A binder for this site on the Immunity protein 30 domain-containing protein, from Gammaproteobacteria, faces a problem of mixed chemistry. The mostly helical surface has nonpolar side chains, which favor burial, among acidic and basic ones, which are costly to take out of water without a partner.

The target sequence is: MYNKFDVCVSDFSKESEPGDYWYDCAILEATEILKEFNNNDWELLLTQLKLKPIFWQKRLVECLGDLHNSYELEVLLNIINTNNEDLFISCVDTLRLLNLSNLDNSKKEQLLSKIDILFQNASSPVKRVLEEFIKKLVE

The starting design is a 65-residue minibinder: MPETLSEEIREFIAELYDLSEIPPDVLDFVLWLVRREVRLRKRFPDPDSPETIREIVKETLEEFF

Folding the sequences together gives this model.
Amino acid sequence: MYNKFDVCVSDFSKESEPGDYWYDCAILEATEILKEFNNNDWELLLTQLKLKPIFWQKRLVECLGDLHNSYELEVLLNIINTNNEDLFISCVDTLRLLNLSNLDNSKKEQLLSKIDILFQNASSPVKRVLEEFIKKLVE
Amino acid sequence: MPETLSEEIREFIAELYDLSEIPPDVLDFVLWLVRREVRLRKRFPDPDSPETIREIVKETLEEFF
């Protein structure tokens, strides 16, 4: 299943803005492919992740949030160390959708510290994304 | 009626604002945010409300203008 996902996502990984067809149609297919991943597919994805372009990683993050498996958090924690601000914000917004009760408190503090830095210069919509995530973490 | 969610969202934005006055980066971010919020509600069987979509769009854009 990994190769099928990679082919699907690669078509939409050439630009930061992939267009309406991705968000209206193709993201649904990519997400259904992820629902069929076995453990070997997820482990392969995690191995390949750092070799993939930033926009490929962003398309993957956009597919996450509702698969209800432990690999979603692992993938997001892998990607969130990025220096790309747009990708980080996408990760934060997606983490908001997950159950974070098992997330280590030191990791929560690391994320909050990074968010505090970004918050000072963030646009109002980005501030809203960051605020919603902060609420989730301090629950 | 709009054929896609992206068209529906753009129609709601155009009812409130002149699309030519919205910076392209802001429009792209608003579309991304609204599409995610709508997608979450459609996964939960609670009501899909065009009025809720309009309010999210309005609140998000007013922070820019």
């Amino acid at each position: 299943m990994y190769n099928k996902f990679d082919v699907c996502v690669s078509d939409f990984s050439k630009e930061s803005e992939p267009g309406d067809y991705w968000y209206d149609c193709a993201i649904l297919e990519a997400t259904e492919i992820l629902k069929e991943f076995n453990n070997n597919d997820w482990e392969l994805l995690l191995t390949q992740l750092k070799l993939k372009p930033i926009f490929w990683q962003k398309r993957l993050v956009e597919c996450l949030g509702d698969l209800h498996n432990s690999y979603e958090l692992e993938v997001l924690l892998n990607i969130i160390n990025t220096n790309n601000e747009d990708l980080f914000i996408s990760c934060v917004d997606t983490l908001r959708l997950l159950n974070l009760s098992n997330l280590d408190n030191s990791k929560k503090e690391q994320l909050l510290s990074k968010i505090d830095i970004l918050f000072q210069n963030a646009s109002s919509p980005v501030k809203r994304v960051l605020e919603e995530f902060i609420k989730k973490l301090v629950e | 009626m709009p054929e896609t969610l992206s068209e529906e969202i753009r129609e709601f934005i155009a009812e409130l604002y002149d699309l030519s006055e919205i910076p392209p980066d802001v429009l792209d971010f608003v579309l991304w945010l609204v599409r995610r919020e709508v997608r979450l509600r459609k996964r939960f069987p609670d009501p899909d409300s065009p009025e809720t979509i309009r309010e999210i769009v309005k609140e998000t854009l007013e922070e820019f203008f």

Every structure and effect described here is predicted, and none comes from measurement. The starting design has no reliable placement on the target. Each candidate makes three swaps in the best design so far, so an outcome belongs to all three together.

The first candidate changes valine 26 to serine, tryptophan 32 to lysine and phenylalanine 65 to leucine. Predicted binding is far stronger, and all three swaps are carried forward. In the binder's second helix, Ser26 rests against target Pro125, while Lys32 forms a salt bridge with target Glu17 despite the target's nearby Lys58. Binder Leu65, at the chain's end, makes no lasting contact. The new charge pair may help fix the helix's orientation.

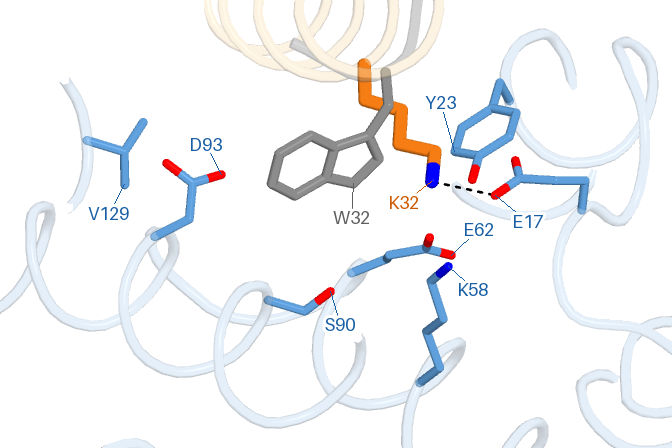
Tryptophan 32 to lysine is shown near target Glu17 and Lys58, with the old side chain gray, the new one orange and target residues blue. Throughout, dashed lines are the polar contacts of just the one model drawn; the text follows the consensus of the predictions, so the two can differ.

Next come arginine 35 to isoleucine, glutamate 63 to tyrosine and phenylalanine 64 to aspartate. The modelled interaction gets much weaker, with no dependable placement. Binder Arg35 had paired with target Asp20 and touched Tyr23, while Phe64, in the third helix, lay against target Arg128 and Val129. A short, charged aspartate is probably a poor replacement for that ring.

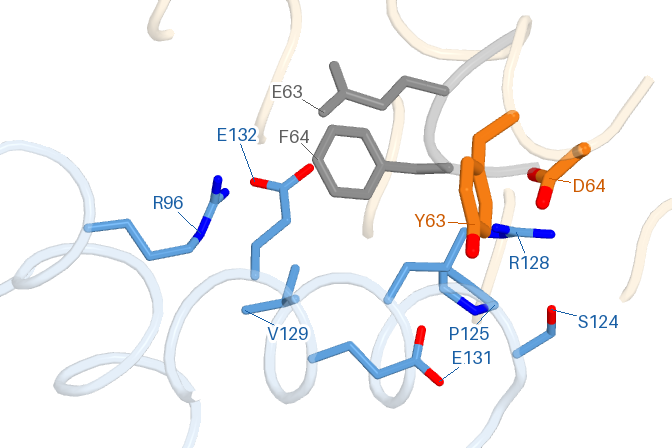
Phenylalanine 64 to aspartate and glutamate 63 to tyrosine are overlaid on the earlier pose, near target Arg128, Val129 and Glu132.

Swapping phenylalanine 29 to aspartate, leucine 33 to isoleucine and arginine 35 to lysine makes predicted binding far weaker. Binder Phe29 had covered target Ile89, Pro125, Val126 and Val129. Aspartate keeps only Pro125 and Val126, adding a hydrogen bond to target Ser123. The binder shifts, and although its Ile33 reaches more of this nonpolar patch, Lys35 has no steady partner and the first helix loses its bonds to target Asp20 and Asp24.

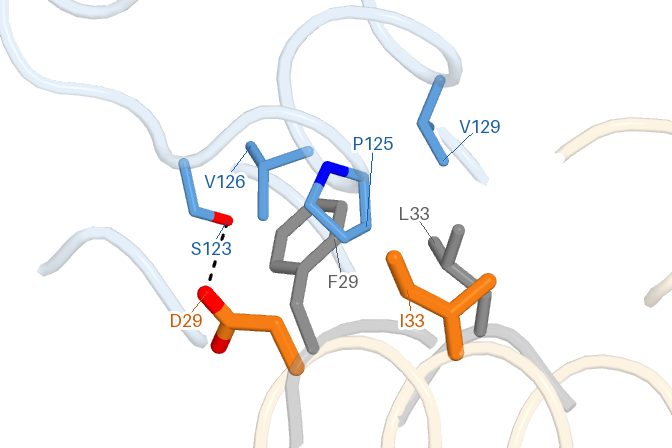
Phenylalanine 29 to aspartate and leucine 33 to isoleucine appear by target Ser123, Pro125, Val126 and Val129, with the old binder overlaid on the new pose.

A candidate with phenylalanine 29 to tryptophan, lysine 32 to aspartate and arginine 36 to asparagine greatly underperforms in silico and cannot be placed with confidence. It removes the positive charges that paired with target Glu17 and Asp93, and binder Asp32 might repel Glu17 as well.

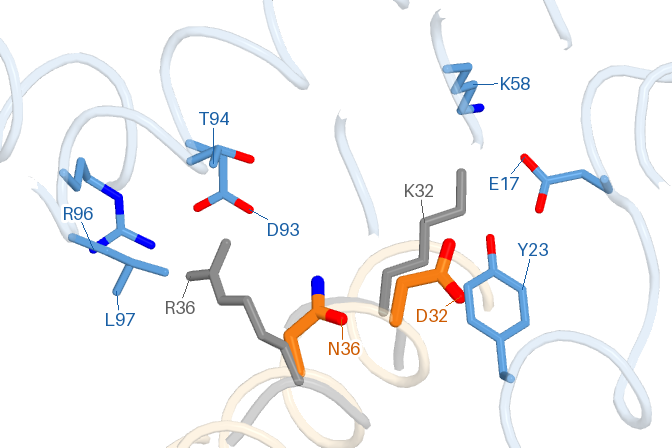
Arginine 36 to asparagine and lysine 32 to aspartate are laid onto the earlier pose, near target Glu17 and Asp93.

With phenylalanine 29 to isoleucine, arginine 35 to valine and arginine 36 to asparagine, predicted binding is much weaker and the placement is uncertain. Isoleucine is nonpolar but may not span the patch as the ring does, and neither valine nor asparagine can replace the salt bridges to target Asp20 and Asp93.

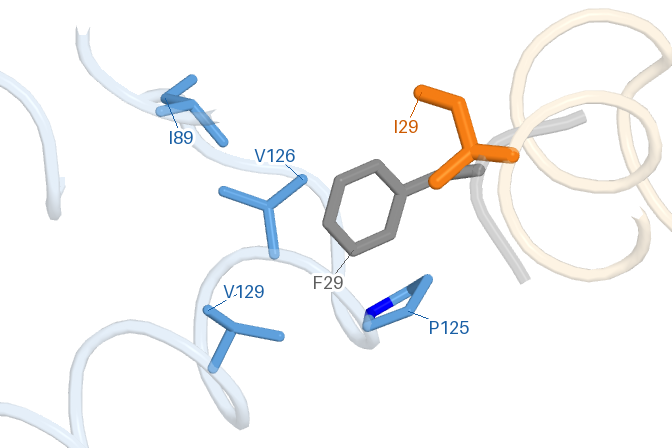
Phenylalanine 29 to isoleucine is overlaid on the earlier pose, beside target Ile89, Pro125, Val126 and Val129.

The next swaps are arginine 35 to glycine, arginine 36 to alanine and arginine 39 to phenylalanine. The modelled interaction weakens sharply, leaving no trustworthy pose. Arginine offers a long hydrocarbon stem as well as a charge, and these three had lain against target Tyr23, Leu97, Ile27 and Leu28. Glycine may also loosen the helix.

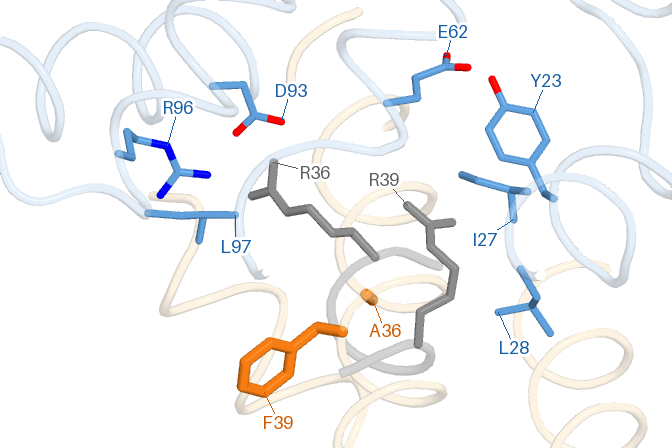
Arginine 36 to alanine and arginine 39 to phenylalanine are set on the earlier pose, near target Ile27, Leu28, Asp93 and Leu97.

Changing leucine 33 to tryptophan, arginine 35 to histidine and arginine 39 to tryptophan gives far weaker predicted binding and no settled pose. The old side chains touched target Val129, Tyr23, Ile27 and Leu28, and three rigid rings may be hard to fit there at once.

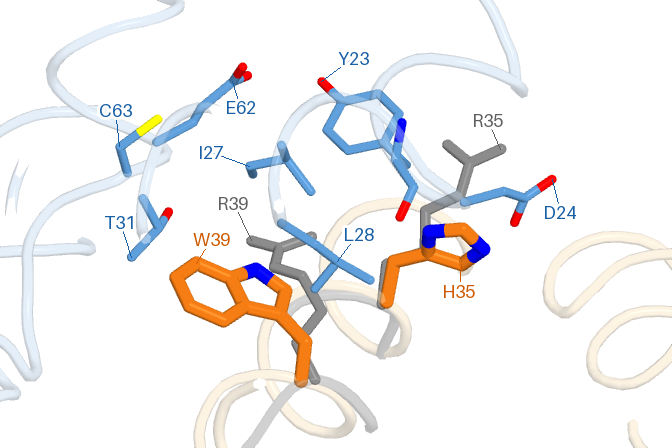
Arginine 39 to tryptophan and arginine 35 to histidine are shown with target Tyr23, Ile27 and Leu28.

Another candidate combines arginine 35 to tyrosine, glutamate 63 to tyrosine and phenylalanine 64 to arginine. It underperforms by a wide margin in silico. Binder Tyr35 keeps the contact with target Tyr23, and Tyr63 hydrogen-bonds to target Glu132. Binder Arg64 pairs with Glu132 too, but sits near the target's positive Arg96 and gives up the packing against Arg128 and Val129. Binder Arg36 also leaves target Leu97. The new polar contacts apparently do not repay these costs.

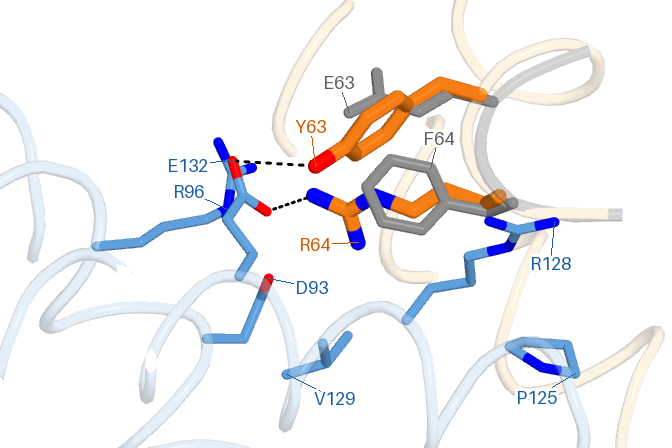
Phenylalanine 64 to arginine and glutamate 63 to tyrosine appear with target Arg96, Arg128, Val129 and Glu132.

After phenylalanine 29 to alanine, valine 30 to lysine and arginine 35 to alanine, the modelled interaction is much weaker and has no clear geometry. Alanine likely leaves much of the nonpolar patch uncovered, while lysine brings a charge to where valine met target Pro125.

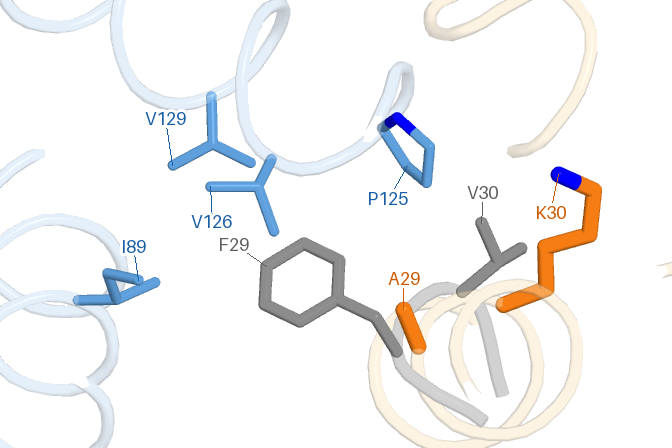
Phenylalanine 29 to alanine and valine 30 to lysine are overlaid on the earlier pose, by target Ile89, Pro125, Val126 and Val129.

Arginine 35 to lysine, threonine 60 to isoleucine and glutamate 63 to lysine together make predicted binding far weaker, with no reliable placement. The old contacts do not explain this: binder position 35 keeps its charge, Thr60 had no steady partner, and Glu63 lay near a like charge, target Glu132.

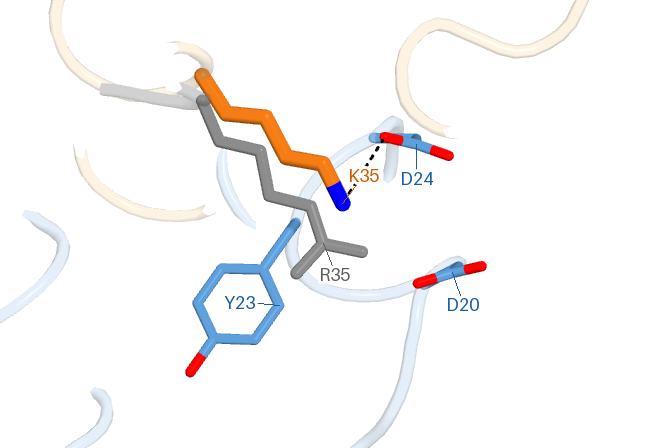
Arginine 35 to lysine is shown with target Asp20, Tyr23 and Asp24.

Now consider aspartate 28 to arginine, arginine 35 to tyrosine and phenylalanine 64 to tyrosine. This candidate outperforms the best design so far in silico, and its swaps are carried forward. Binder Arg28 lies against target Glu17, where aspartate had no lasting contact. Binder Tyr64 keeps the ring against target Arg128 and Val129, reaches Pro125 and hydrogen-bonds to Arg96, plausibly adding a polar bond without sacrificing packing. Binder Tyr35 stays on target Tyr23 without the old salt bridge to Asp20, so that bridge appears dispensable here. A few contacts lapse elsewhere, including that of binder Leu33 with target Val129.

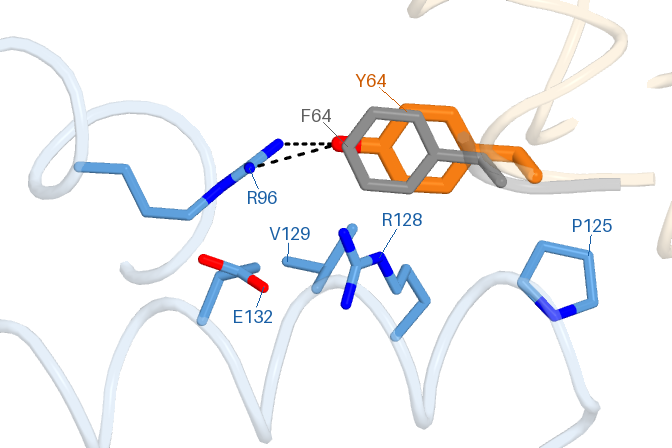
Phenylalanine 64 to tyrosine is shown with target Arg96, Pro125, Arg128 and Val129.

On this new background, valine 30 to isoleucine, arginine 39 to valine and tyrosine 64 to glutamate make the modelled interaction much weaker and its geometry uncertain. Glutamate lacks the ring that lay on target Pro125, Arg128 and Val129, and valine may be too short to reach target Ile27 and Leu28.

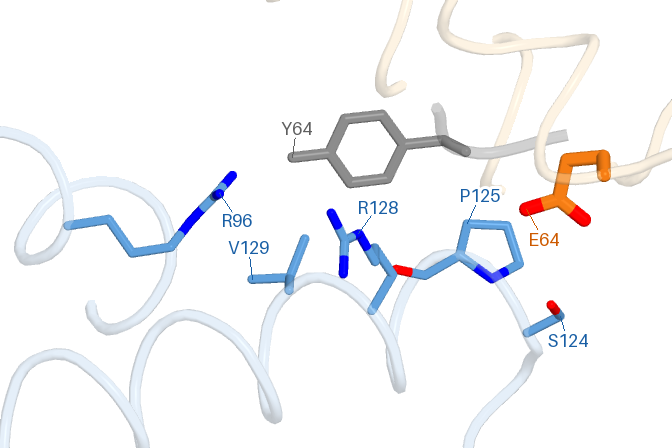
Tyrosine 64 to glutamate is laid onto the earlier pose, near target Arg96, Pro125, Arg128 and Val129.

With valine 30 to leucine, phenylalanine 44 to tyrosine and glutamate 63 to arginine, predicted binding is weaker. Binder Leu30 still touches target Pro125, and loop position 44 has no steady contact either way. In the best design so far, Glu63 pairs with target Arg128. Arginine instead pairs with target Glu132 and makes a backbone hydrogen bond with Arg128, but approaches target Arg96, where repulsion may offset those gains.

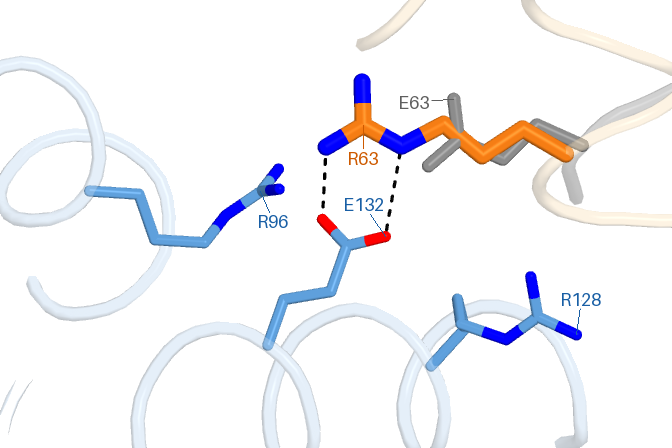
Glutamate 63 to arginine appears with target Arg96, Arg128 and Glu132.

A related candidate repeats valine 30 to leucine and phenylalanine 44 to tyrosine, this time with glutamate 62 to aspartate. It underperforms heavily in silico. The contacts offer little explanation, since binder Leu30 still meets target Pro125 and the other two positions have no steady partners. Aspartate's lower tendency to form helices could contribute.

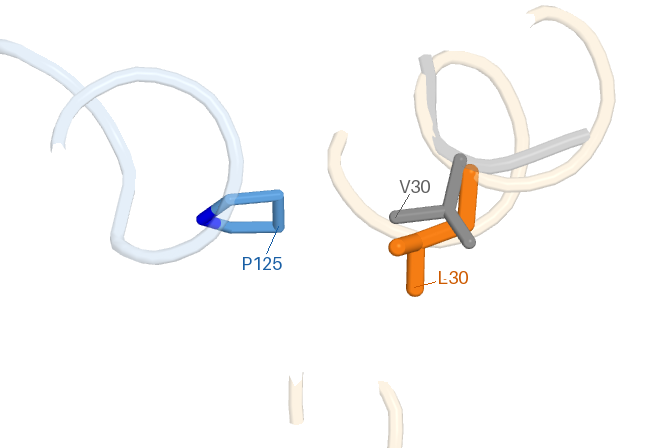
Valine 30 to leucine is shown beside target Pro125.

Swapping leucine 5 to aspartate, arginine 36 to tyrosine and leucine 40 to valine leaves predicted binding far weaker, with no dependable pose. Binder Leu5 had only grazed target Asp24, but an acid there might repel it. Tyrosine cannot keep the salt bridge to target Asp93, and valine has less reach toward target Asp66.

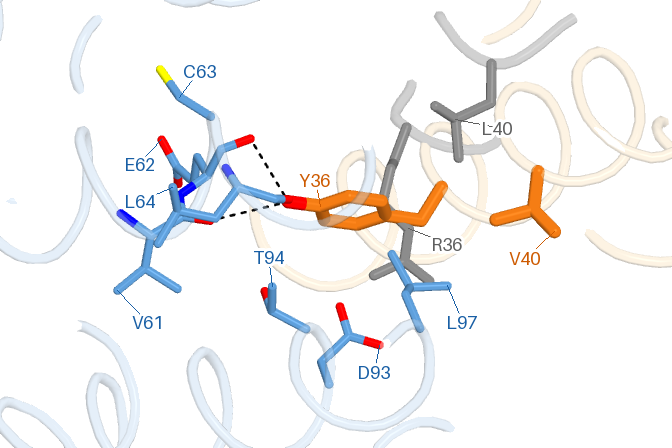
Arginine 36 to tyrosine and leucine 40 to valine appear with target Glu62, Asp93 and Leu97.

Leucine 5 to isoleucine, phenylalanine 29 to asparagine and leucine 40 to glutamate greatly weaken the modelled interaction, and no clear placement emerges. Two mismatches seem likely: a polar amide facing the nonpolar patch, and an acid where leucine lay against target Asp66.

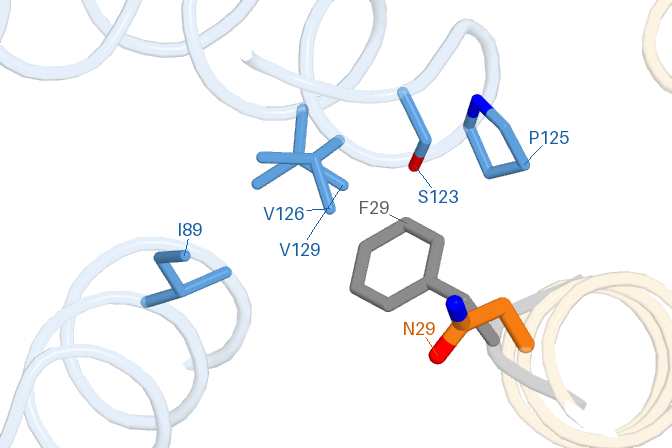
Phenylalanine 29 to asparagine is overlaid on the earlier pose, near target Ile89, Pro125, Val126 and Val129.

A candidate with serine 6 to lysine, phenylalanine 29 to isoleucine and arginine 39 to phenylalanine has much weaker predicted binding and no reliable pose. Binder Ser6 had made both backbone and side-chain hydrogen bonds with target Asp24, a close arrangement that lysine may disrupt. The other swaps offer nonpolar groups to nonpolar partners, but perhaps in unsuitable shapes.

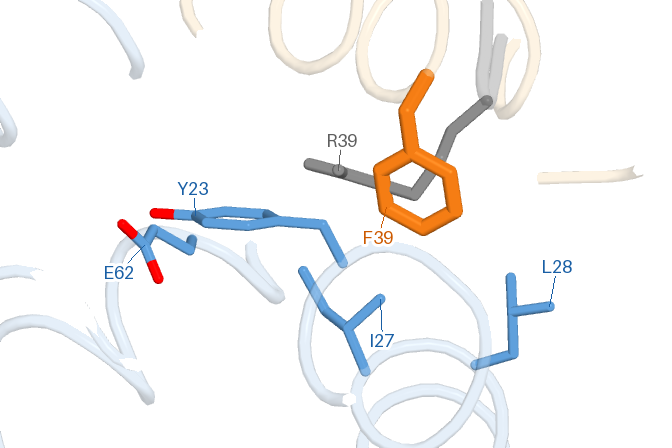
Arginine 39 to phenylalanine is shown with target Tyr23, Ile27, Leu28 and Glu62.

The best design overall carries Ser26, Arg28, Lys32, Tyr35, Tyr64 and Leu65. Its predicted binding is far stronger than that of the starting design, and its interface is modelled with confidence.

Its sequence is: MPETLSEEIREFIAELYDLSEIPPDSLRFVLKLVYREVRLRKRFPDPDSPETIREIVKETLEEYL

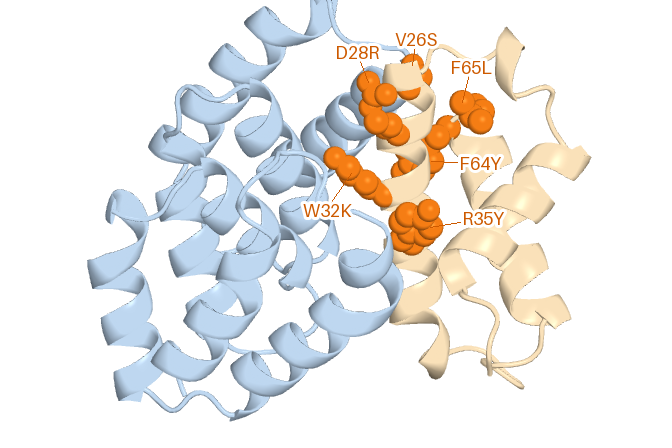
The whole final complex has the target in pale blue and the binder in pale orange, with side chains that differ from the start as orange spheres.

The predictions favor a binder whose second helix carries most of the interface, though no candidate isolates a single position. That helix offers an aromatic ring, Phe29, to target Ile89, Pro125, Val126 and Val129, with the small Ser26 and Val30 beside it. Its positive Lys32 and Arg36 pair with target Glu17 and Asp93, and its Arg28 also touches Glu17. Its Tyr35 lies on target Tyr23, its long Arg39 on target Ile27 and Leu28, and its uncharged Leu40 on target Asp66.

The other helices add support. In the first, Ser6 hydrogen-bonds to target Asp24 and Arg10 pairs with target Asp20. In the third, Glu63 pairs with target Arg128, while Tyr64 combines ring packing with a hydrogen bond to target Arg96.

The predictions disfavor combinations that replace the binder's Phe29, Arg36 or Arg39, or that put a charge at its position 64. They favor adding polar partners while keeping the target's nonpolar patch covered.